# Nanobody mutations at the surface of a YCII-related protein

A lysine stood out at this site, a positive charge on a strand next to a patch of hydrophobic side chains. It belonged to the target, a bacterial YCII-related domain-containing protein. All structures and all gains or losses in binding described here were computed, and none was checked by experiment.

Target sequence: MGLQFGPGQQNSRPLFSSKGDRAVKVNTHSQDSANLFVYFYFNRNDPEKIRQIVPAHIKYWKTANPKDYSGGPFRDRTGGLISFAASNLEEATKIILNDPFIQEDLIEQKWIKEWILD

Starting nanobody: QVQLQESGGGLVEAGGSLRLSCLGSGLFSLLAKVGWFRQAPGKEREFVASITTTGSSTNYADSVKGRFTISRDNAKNTVYLQMSSLKPEDTAVYYCAGERFNSPDVWGQGTQVTVSS

In silico complex, binder last:
Amino acid sequence: MGLQFGPGQQNSRPLFSSKGDRAVKVNTHSQDSANLFVYFYFNRNDPEKIRQIVPAHIKYWKTANPKDYSGGPFRDRTGGLISFAASNLEEATKIILNDPFIQEDLIEQKWIKEWILD
Amino acid sequence: QVQLQESGGGLVEAGGSLRLSCLGSGLFSLLAKVGWFRQAPGKEREFVASITTTGSSTNYADSVKGRFTISRDNAKNTVYLQMSSLKPEDTAVYYCAGERFNSPDVWGQGTQVTVSS
């Protein structure tokens, strides 16, 4: 039985654990800065605060500008996908944790996976 | 790996204060947020307060707003809960918990707080 952070416990569901859906394996064992990480997230249902924080979210990623960055919101605006290169999972996680959406507690579900391109 | 250990619980008279500490080890800085929960005998565990990794956002249960303050000291890998104006209904085991990426939340063992009238 999982617990979620945040005020109020009505409508809380266990957070779905991150389970990467894996594409067909395409394998390279390159170790350099070619390590790509994919960050996939859904926002909490707080449209007013999300609208307030979107400019800071955009500015953060523009300023951070990690190597091989790409990203954007999903078509339905319920979340987004961001990818970038980093040396390892710890570095990638630190970059993501500074996102204003995370720091303002506006993320309902999130995952990070290393993505191996071949 | 992350481990959390609470300390600072004890017996205190109503109206008094206590400061709880949650010391993290391992990859503590990778927790998206850290929070306090409490469980009184015969009751469900309930949310008390939380703080995000950089400290920019805090949240409190209504029952503790204005009396409890959550803070963090990243140099010491520690999150604090300053409890003031304690009431007998604050009596509970207090748990520290951290939200991880890709993994279930991590929980400490708990520390008992008893507020006597």

That lysine, target Lys110, formed a salt bridge with binder Glu99, while binder Phe101 lay between the target's helix and strands. The nanobody's CDR1 loop met the helix, and CDR2 ran along target Gln103 to Asp105. Each step mutated the template, meaning the best binder so far. Both chains began with an aspartate at position 105.

## Step 1: histidine in place of Thr53, leucine in place of Asn59

In CDR2, Thr53 grazed target Leu97 and Gln103, and Asn59 hydrogen-bonded to target Asp105. The calculation was indifferent to the pair, so the template stayed. His53 rested on target Leu97 and Leu59 on target Met1, but binder positions 54 and 59 lost their hydrogen bonds. New packing may have offset the polar losses.

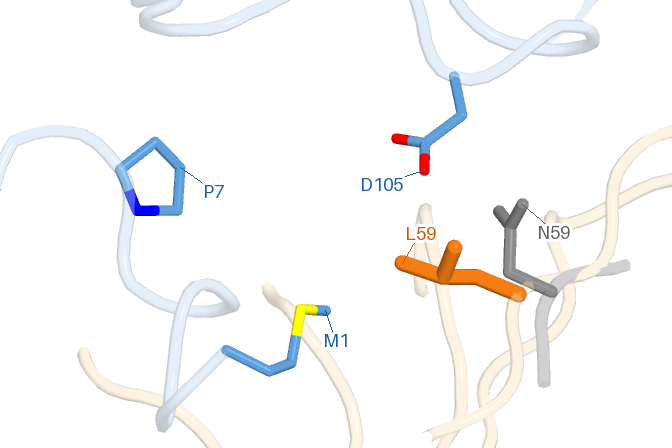
Leucine in place of Asn59 near target Met1, Pro7 and Asp105, with the old side chain gray, the new one orange and target residues blue. Throughout, dashed lines are the polar contacts of just the one model drawn; a bond that most other predictions lack is treated as absent in the text.

## Step 2: arginine in place of both Ser29 and Gly98

Ser29 in CDR1 brushed target Leu97, while Gly98 in CDR3 had no lasting contact. These mutations were strongly disfavored, and no reliable binding pose emerged. Lost contacts could hardly explain that; perhaps arginine found no room at the base of CDR3.

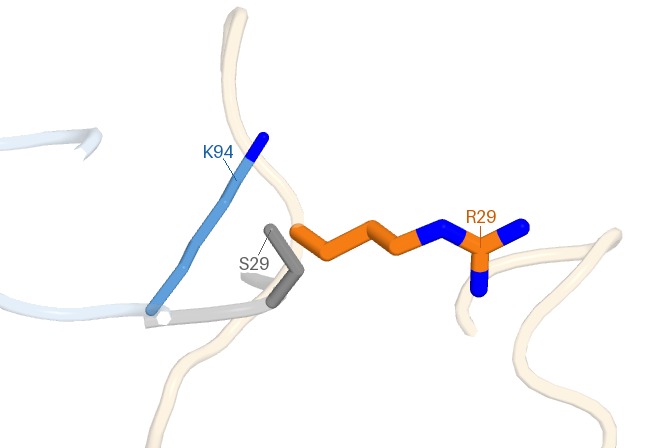
Arginine in place of Ser29, overlaid on the template pose near target Lys94.

## Step 3: aspartate in place of Gly98, threonine in place of Asp105

Gly98 lacked a steady target partner, and the binder's Asp105, also in CDR3, only skimmed target Phe5. The calculation heavily disfavored the variant and could not place it with confidence. Both replacements of Gly98 had thus fared badly, suggesting that the loop needed glycine's small size or flexibility, though neither was tested alone.

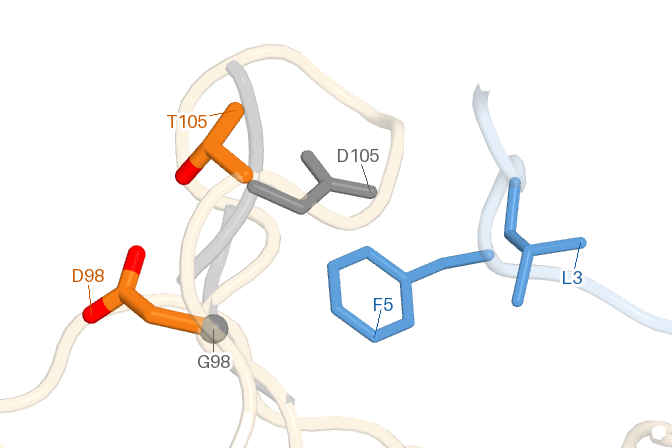
Aspartate in place of Gly98 and threonine in place of binder Asp105, overlaid on the template pose near target Leu3 and Phe5.

## Step 4: glutamate in place of Ser50, leucine in place of Phe101

Ser50 in CDR2 made no steady contact, whereas Phe101 in CDR3 touched target Tyr39, Thr93, Ile96, Leu97 and Lys110 through Ile112. This pair was disfavored. The pose shifted, Leu101 missed target Tyr39, Ile96 and Trp111, and Glu50 sat near target Asp105. Poorer filling of the patch, repulsion between the acids, or both could have been responsible.

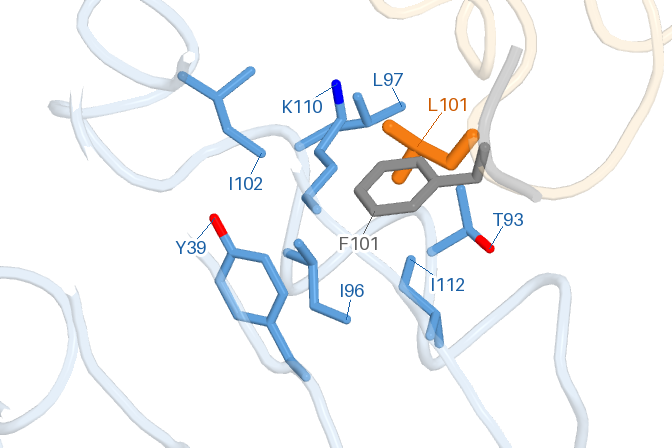
Leucine in place of Phe101 among target Tyr39, Thr93, Leu97, Lys110 and Ile112.

## Step 5: histidine in place of Thr54, alanine in place of Ser57

Within CDR2, Thr54 hydrogen-bonded to target Gln103 through both backbone and side chain, and Ser57 leaned on target Glu104. The calculation favored the mutations, and both entered the template.

His54 kept the backbone bond and reached target Asn98, adding packing and a hydrogen bond there. Ala57 still met Glu104, and binder Thr53 gained bonds to Gln103. Histidine's longer reach plausibly helped, although the alanine may have contributed too.

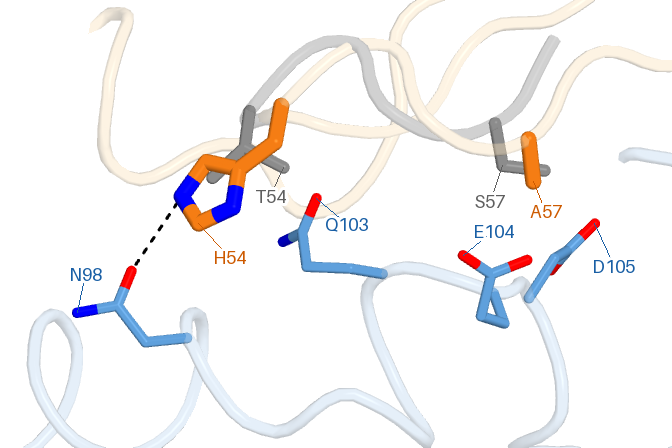
Histidine in place of Thr54 and alanine in place of Ser57, beside target Asn98, Gln103 and Glu104.

## Step 6: leucine in place of Ser29, serine in place of His54

Binder Ser29 lay at the fringe of target Leu97, and His54 spanned target Asn98 and Gln103. The result was disfavored by the calculation. Leu29 remained peripheral, while Ser54 bonded to Gln103 but fell short of Asn98, the likeliest source of the loss.

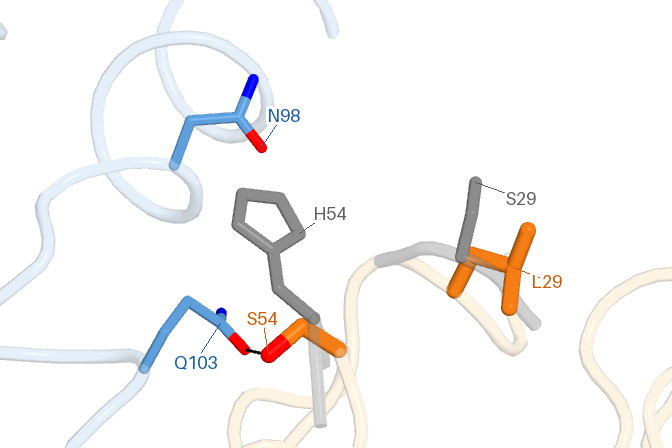
Serine in place of His54 and leucine in place of Ser29, with target Asn98 and Gln103.

## Step 7: proline in place of Glu99, glycine in place of Phe101

Binder Glu99 paired with target Lys110 and touched target Phe5, while Phe101 covered the hydrophobic patch. Disfavored by a wide margin, this variant had no dependable pose. It lacked both the charge and the ring, and proline and glycine may also have reshaped CDR3.

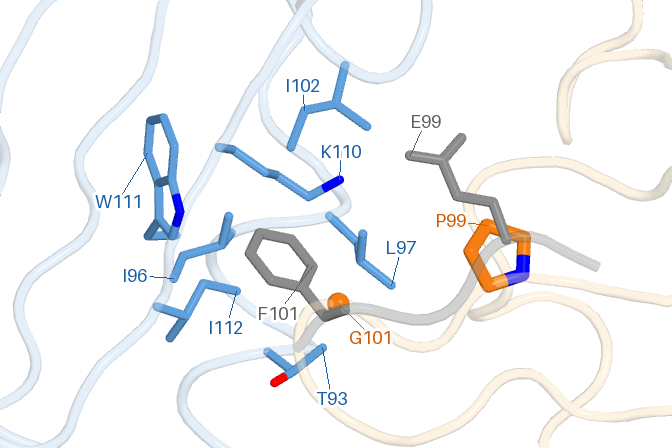
Proline in place of Glu99 and glycine in place of Phe101, with target Ile96, Lys110 and Ile112.

## Step 8: phenylalanine in place of Ala32, asparagine in place of Thr53

Ala32 in CDR1 scarcely reached target Leu97, Ile102 and Lys110, and Thr53 hydrogen-bonded to target Gln103. This combination was favored and became the template.

Phe32 settled against target Thr93, Ile96, Leu97, Ile102 and Lys110. Asn53 gave up the Gln103 bonds for contact with Leu97, which binder Leu30 and Phe101 released. The ring probably filled hydrophobic space that alanine had left open.

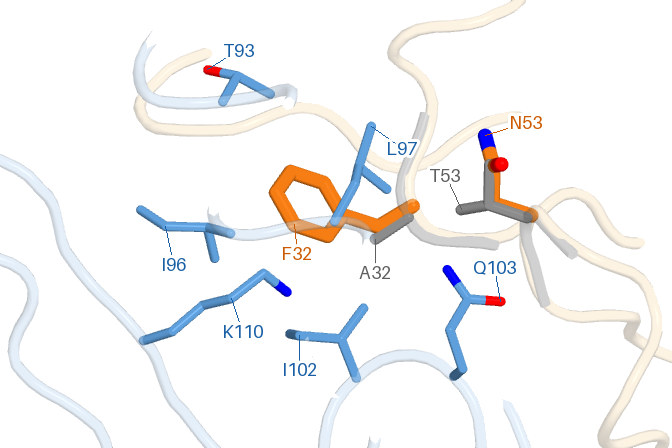
Phenylalanine in place of Ala32 and asparagine in place of Thr53, near target Ile96, Leu97, Ile102 and Gln103.

## Step 9: leucine in place of Asn53, threonine in place of Phe101

Binder Asn53 rested on target Leu97, and Phe101 bridged the target's helix and strands. The calculation disfavored the change. Leu53 held its contact, but Thr101 retained only target Ile112. The pose moved, and the binder lost contacts at target Glu90 and Leu3. Threonine was probably too small and polar to stand in for the ring.

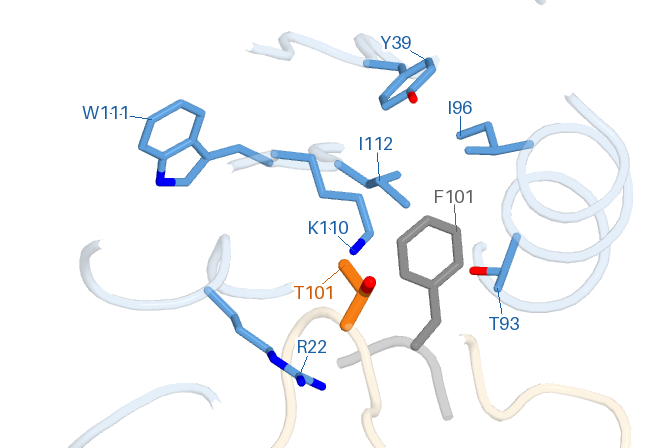
Threonine in place of Phe101, with target Tyr39, Ile96, Trp111 and Ile112.

## Step 10: arginine in place of Lys33, asparagine in place of Ala57

Lys33 in CDR1 touched target Phe5 and formed a salt bridge with target Asp105, close to the positive target Arg44. Ala57 met target Glu104. The variant came out disfavored.

Arg33 reproduced lysine's contacts, and Asn57 added packing on target Asp105 as binder Thr52 lost its own. These small differences did not clearly explain the result.

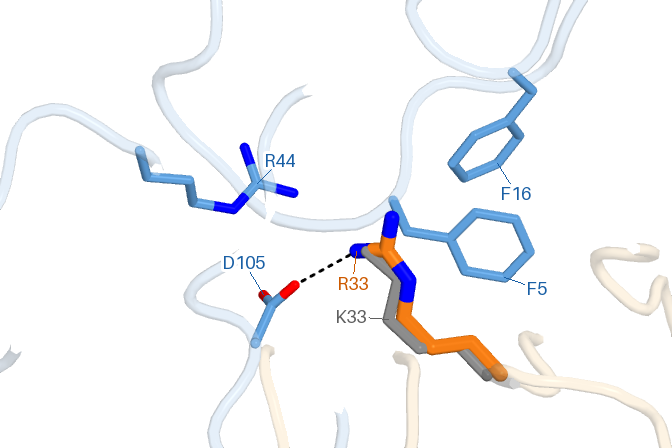
Arginine in place of Lys33, near target Phe5, Arg44 and Asp105.

## Step 11: alanine in place of Phe32, serine in place of Ala57

Binder Phe32 occupied the patch around target Ile96 and Ile102, while Ala57 adjoined target Glu104. Restoring the starting residues was disfavored by the calculation. Ser57 kept its contact, but Ala32 made only glancing ones, and binder Asn53 left target Leu97. This supported the inference that the ring had mattered in step 8.

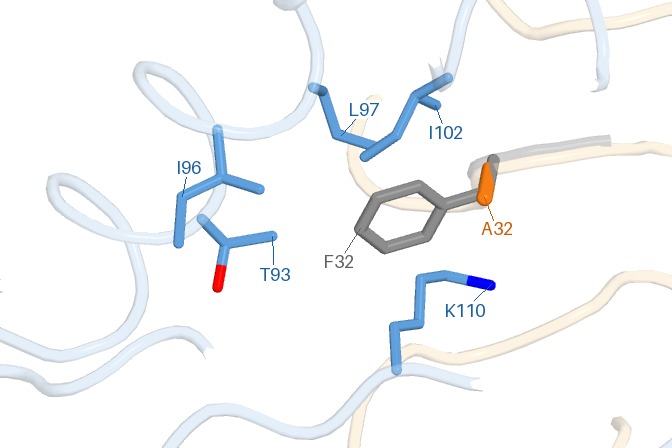
Alanine in place of Phe32, facing target Ile96, Leu97, Ile102 and Lys110.

## Step 12: asparagine in place of Glu99, tyrosine in place of Phe101

Binder Glu99 touched target Leu3 and paired with target Lys110, beside the patch held by binder Phe101. The calculation sharply disfavored this pair. Neutral Asn99 met target Phe5 and had no salt bridge, while Tyr101 merely brushed target Ile112. Tyrosine's hydroxyl may have been hard to bury, but its effect could not be separated from the lost charge.

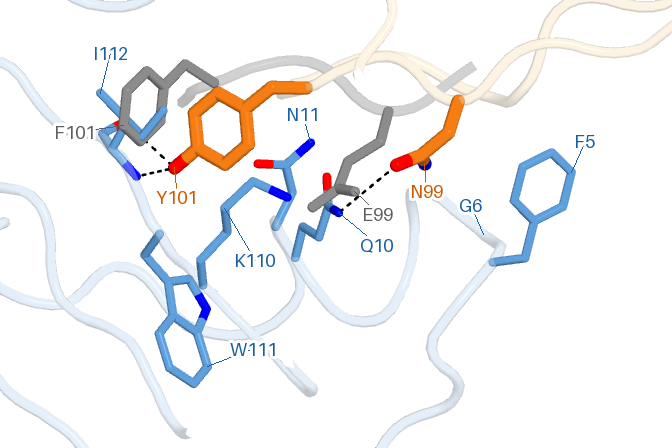
Asparagine in place of Glu99 and tyrosine in place of Phe101, with target Phe5, Lys110 and Ile112.

## Step 13: serine in place of Phe32, aspartate in place of Thr52

Binder Phe32 sat on the hydrophobic patch. Thr52 in CDR2 bonded to the backbone of target Gln103 and lay against target Asp105. The mutations were strongly disfavored, leaving the pose uncertain. Serine probably left a gap, and the new aspartate may have repelled the target's.

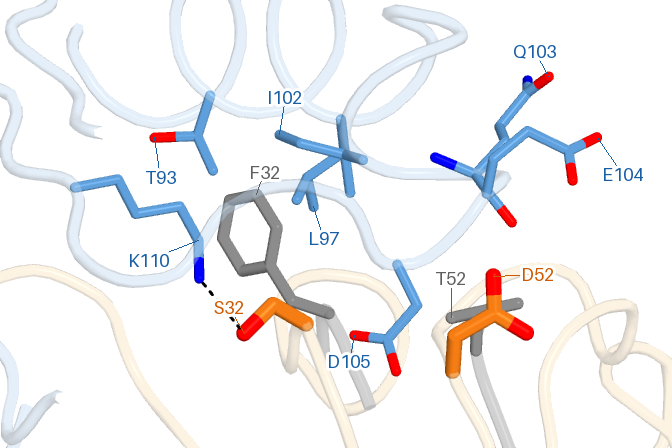
Serine in place of Phe32 and aspartate in place of Thr52, with target Leu97, Gln103 and Asp105.

## Step 14: tyrosine in place of Ser56, leucine in place of Ala97

Ser56 in CDR2 hydrogen-bonded to the backbone of target Gln103, and Ala97 in CDR3 grazed target Phe5. The larger residues were disfavored. Each packed against the same partner, but the serine's bond vanished, as did one from binder Asp105 to the backbone of target Leu3. Added bulk apparently did not repay those bonds.

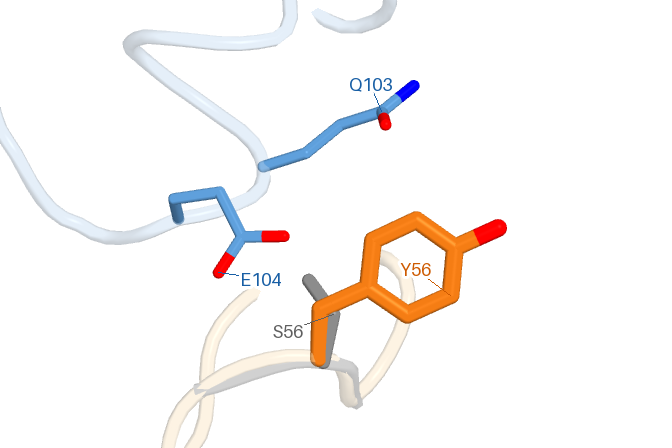
Tyrosine in place of Ser56, beside target Gln103 and Glu104.

## Step 15: tyrosine in place of Ser50, tryptophan in place of Asp105

Binder Ser50 by now touched target Phe5. The binder's Asp105 contacted target Gly2 and Leu3, bonding to the latter's backbone. The calculation favored this pair, and both mutations were carried forward.

Tyr50 hydrogen-bonded to target Arg44 and Asp105, while binder Asn59 lost its bond to that aspartate. Trp105 lay on target Leu3. A hydroxyl able to donate and accept bonds plausibly suited the oppositely charged pair, though the tryptophan's packing may also have helped.

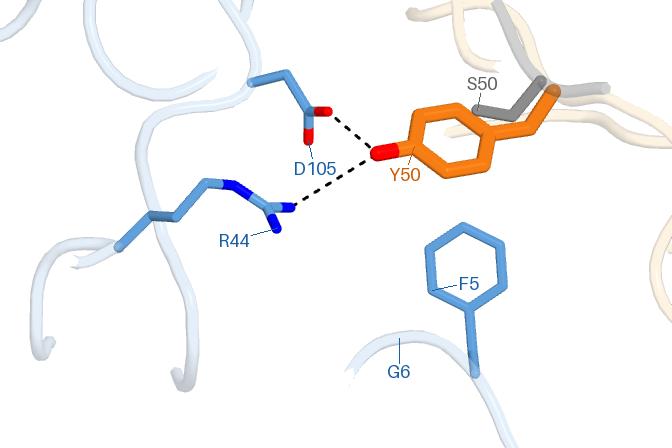
Tyrosine in place of Ser50, near target Phe5, Arg44 and Asp105.

## Step 16: tyrosine in place of Leu30, asparagine in place of Leu31

In CDR1, Leu30 lay along target Glu90, Thr93, Lys94 and Leu97, and Leu31 just reached the last of these. This variant was heavily disfavored and yielded no trustworthy pose. Tyrosine may have crowded the helix, or asparagine may have unsettled the loop.

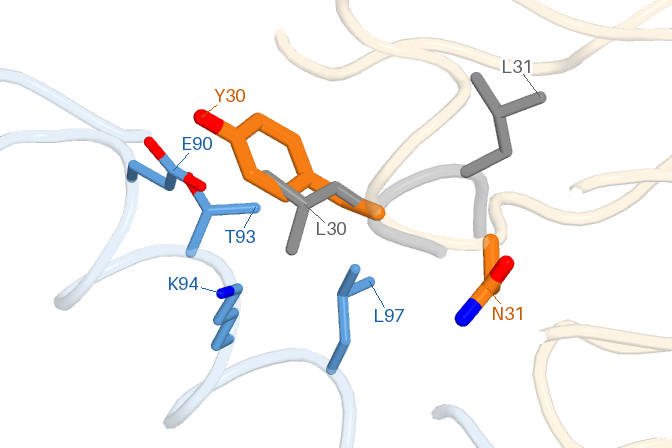
Tyrosine in place of Leu30 and asparagine in place of Leu31, with target Glu90, Thr93, Lys94 and Leu97.

## Step 17: serine in place of both Leu30 and His54

Binder Leu30 covered the target's helix, and His54 linked target Asn98 and Gln103. The calculation disfavored the two serines. Ser30 hardly met the helix, and Ser54 made only a hydrogen bond to Gln103. Both seemed too short, echoing step 6 for position 54.

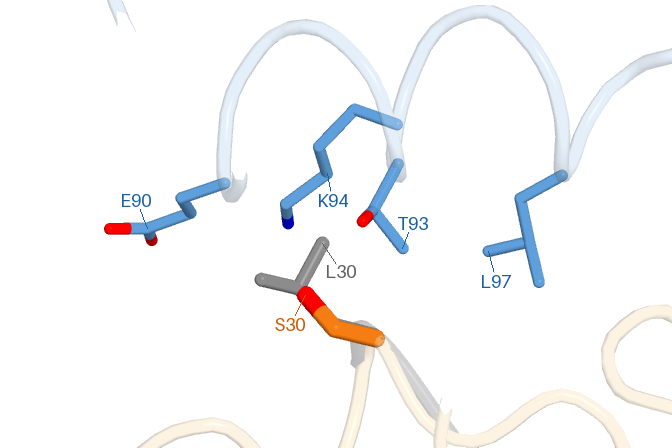
Serine in place of Leu30, facing target Glu90, Thr93, Lys94 and Leu97.

## Step 18: lysine in place of Phe32, aspartate in place of Gly55

Binder Phe32 lay between the target's helix and Lys110, while Gly55 in CDR2 skimmed target Gln103. The charged pair was strongly disfavored, with no convincing pose. Lysine would have brought positive charge into a hydrophobic spot beside another lysine, and losing glycine might have strained CDR2.

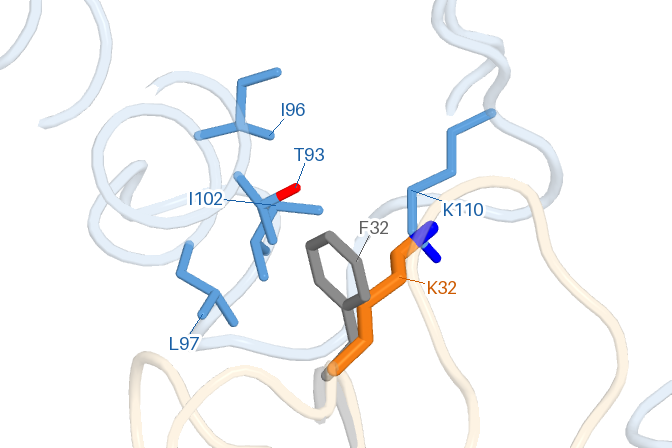
Lysine in place of Phe32, overlaid on the template pose near target Ile96, Leu97, Ile102 and Lys110.

## The resulting design and the target's preferences

The best design came from step 15 and was strongly favored over the start, with a confidently predicted interface. It carried the new residues Phe32, Tyr50, Asn53, His54, Ala57 and Trp105.

Final sequence: QVQLQESGGGLVEAGGSLRLSCLGSGLFSLLFKVGWFRQAPGKEREFVAYITNHGSATNYADSVKGRFTISRDNAKNTVYLQMSSLKPEDTAVYYCAGERFNSPWVWGQGTQVTVSS

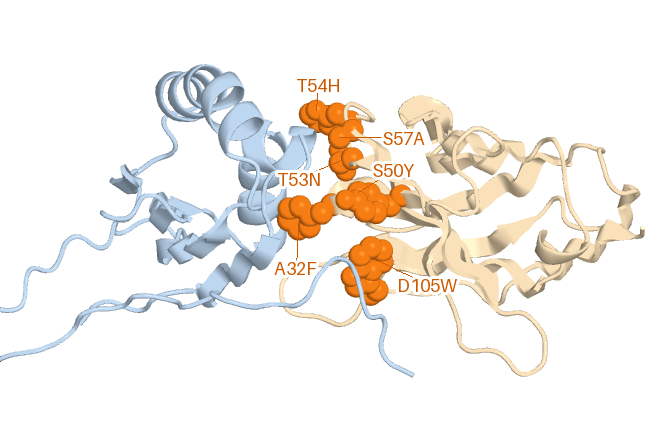
The final complex, with the target pale blue, the binder pale orange and side chains that differ from the start as orange spheres.

Because mutations came in pairs, preferences at single positions remained inferences. The predictions favored phenylalanines at binder positions 32 and 101 on the hydrophobic patch, with Leu30 along the helix and Glu99 opposite target Lys110. On the polar side, they favored a binder with His54 reaching target Asn98, Thr52 and Ser56 bonding to the backbone of target Gln103, and Tyr50 joining Lys33 at target Asp105. Binder Phe37 and Trp105 covered target Leu3.

The predictions went against variants that shrank either central phenylalanine or made it more polar, put acids near target Asp105, shortened binder His54, or replaced binder Leu30, Gly98 or Glu99. Overall, they favored hydrophobic rings at the center of the site, bordered by side chains of the right length to make hydrogen bonds.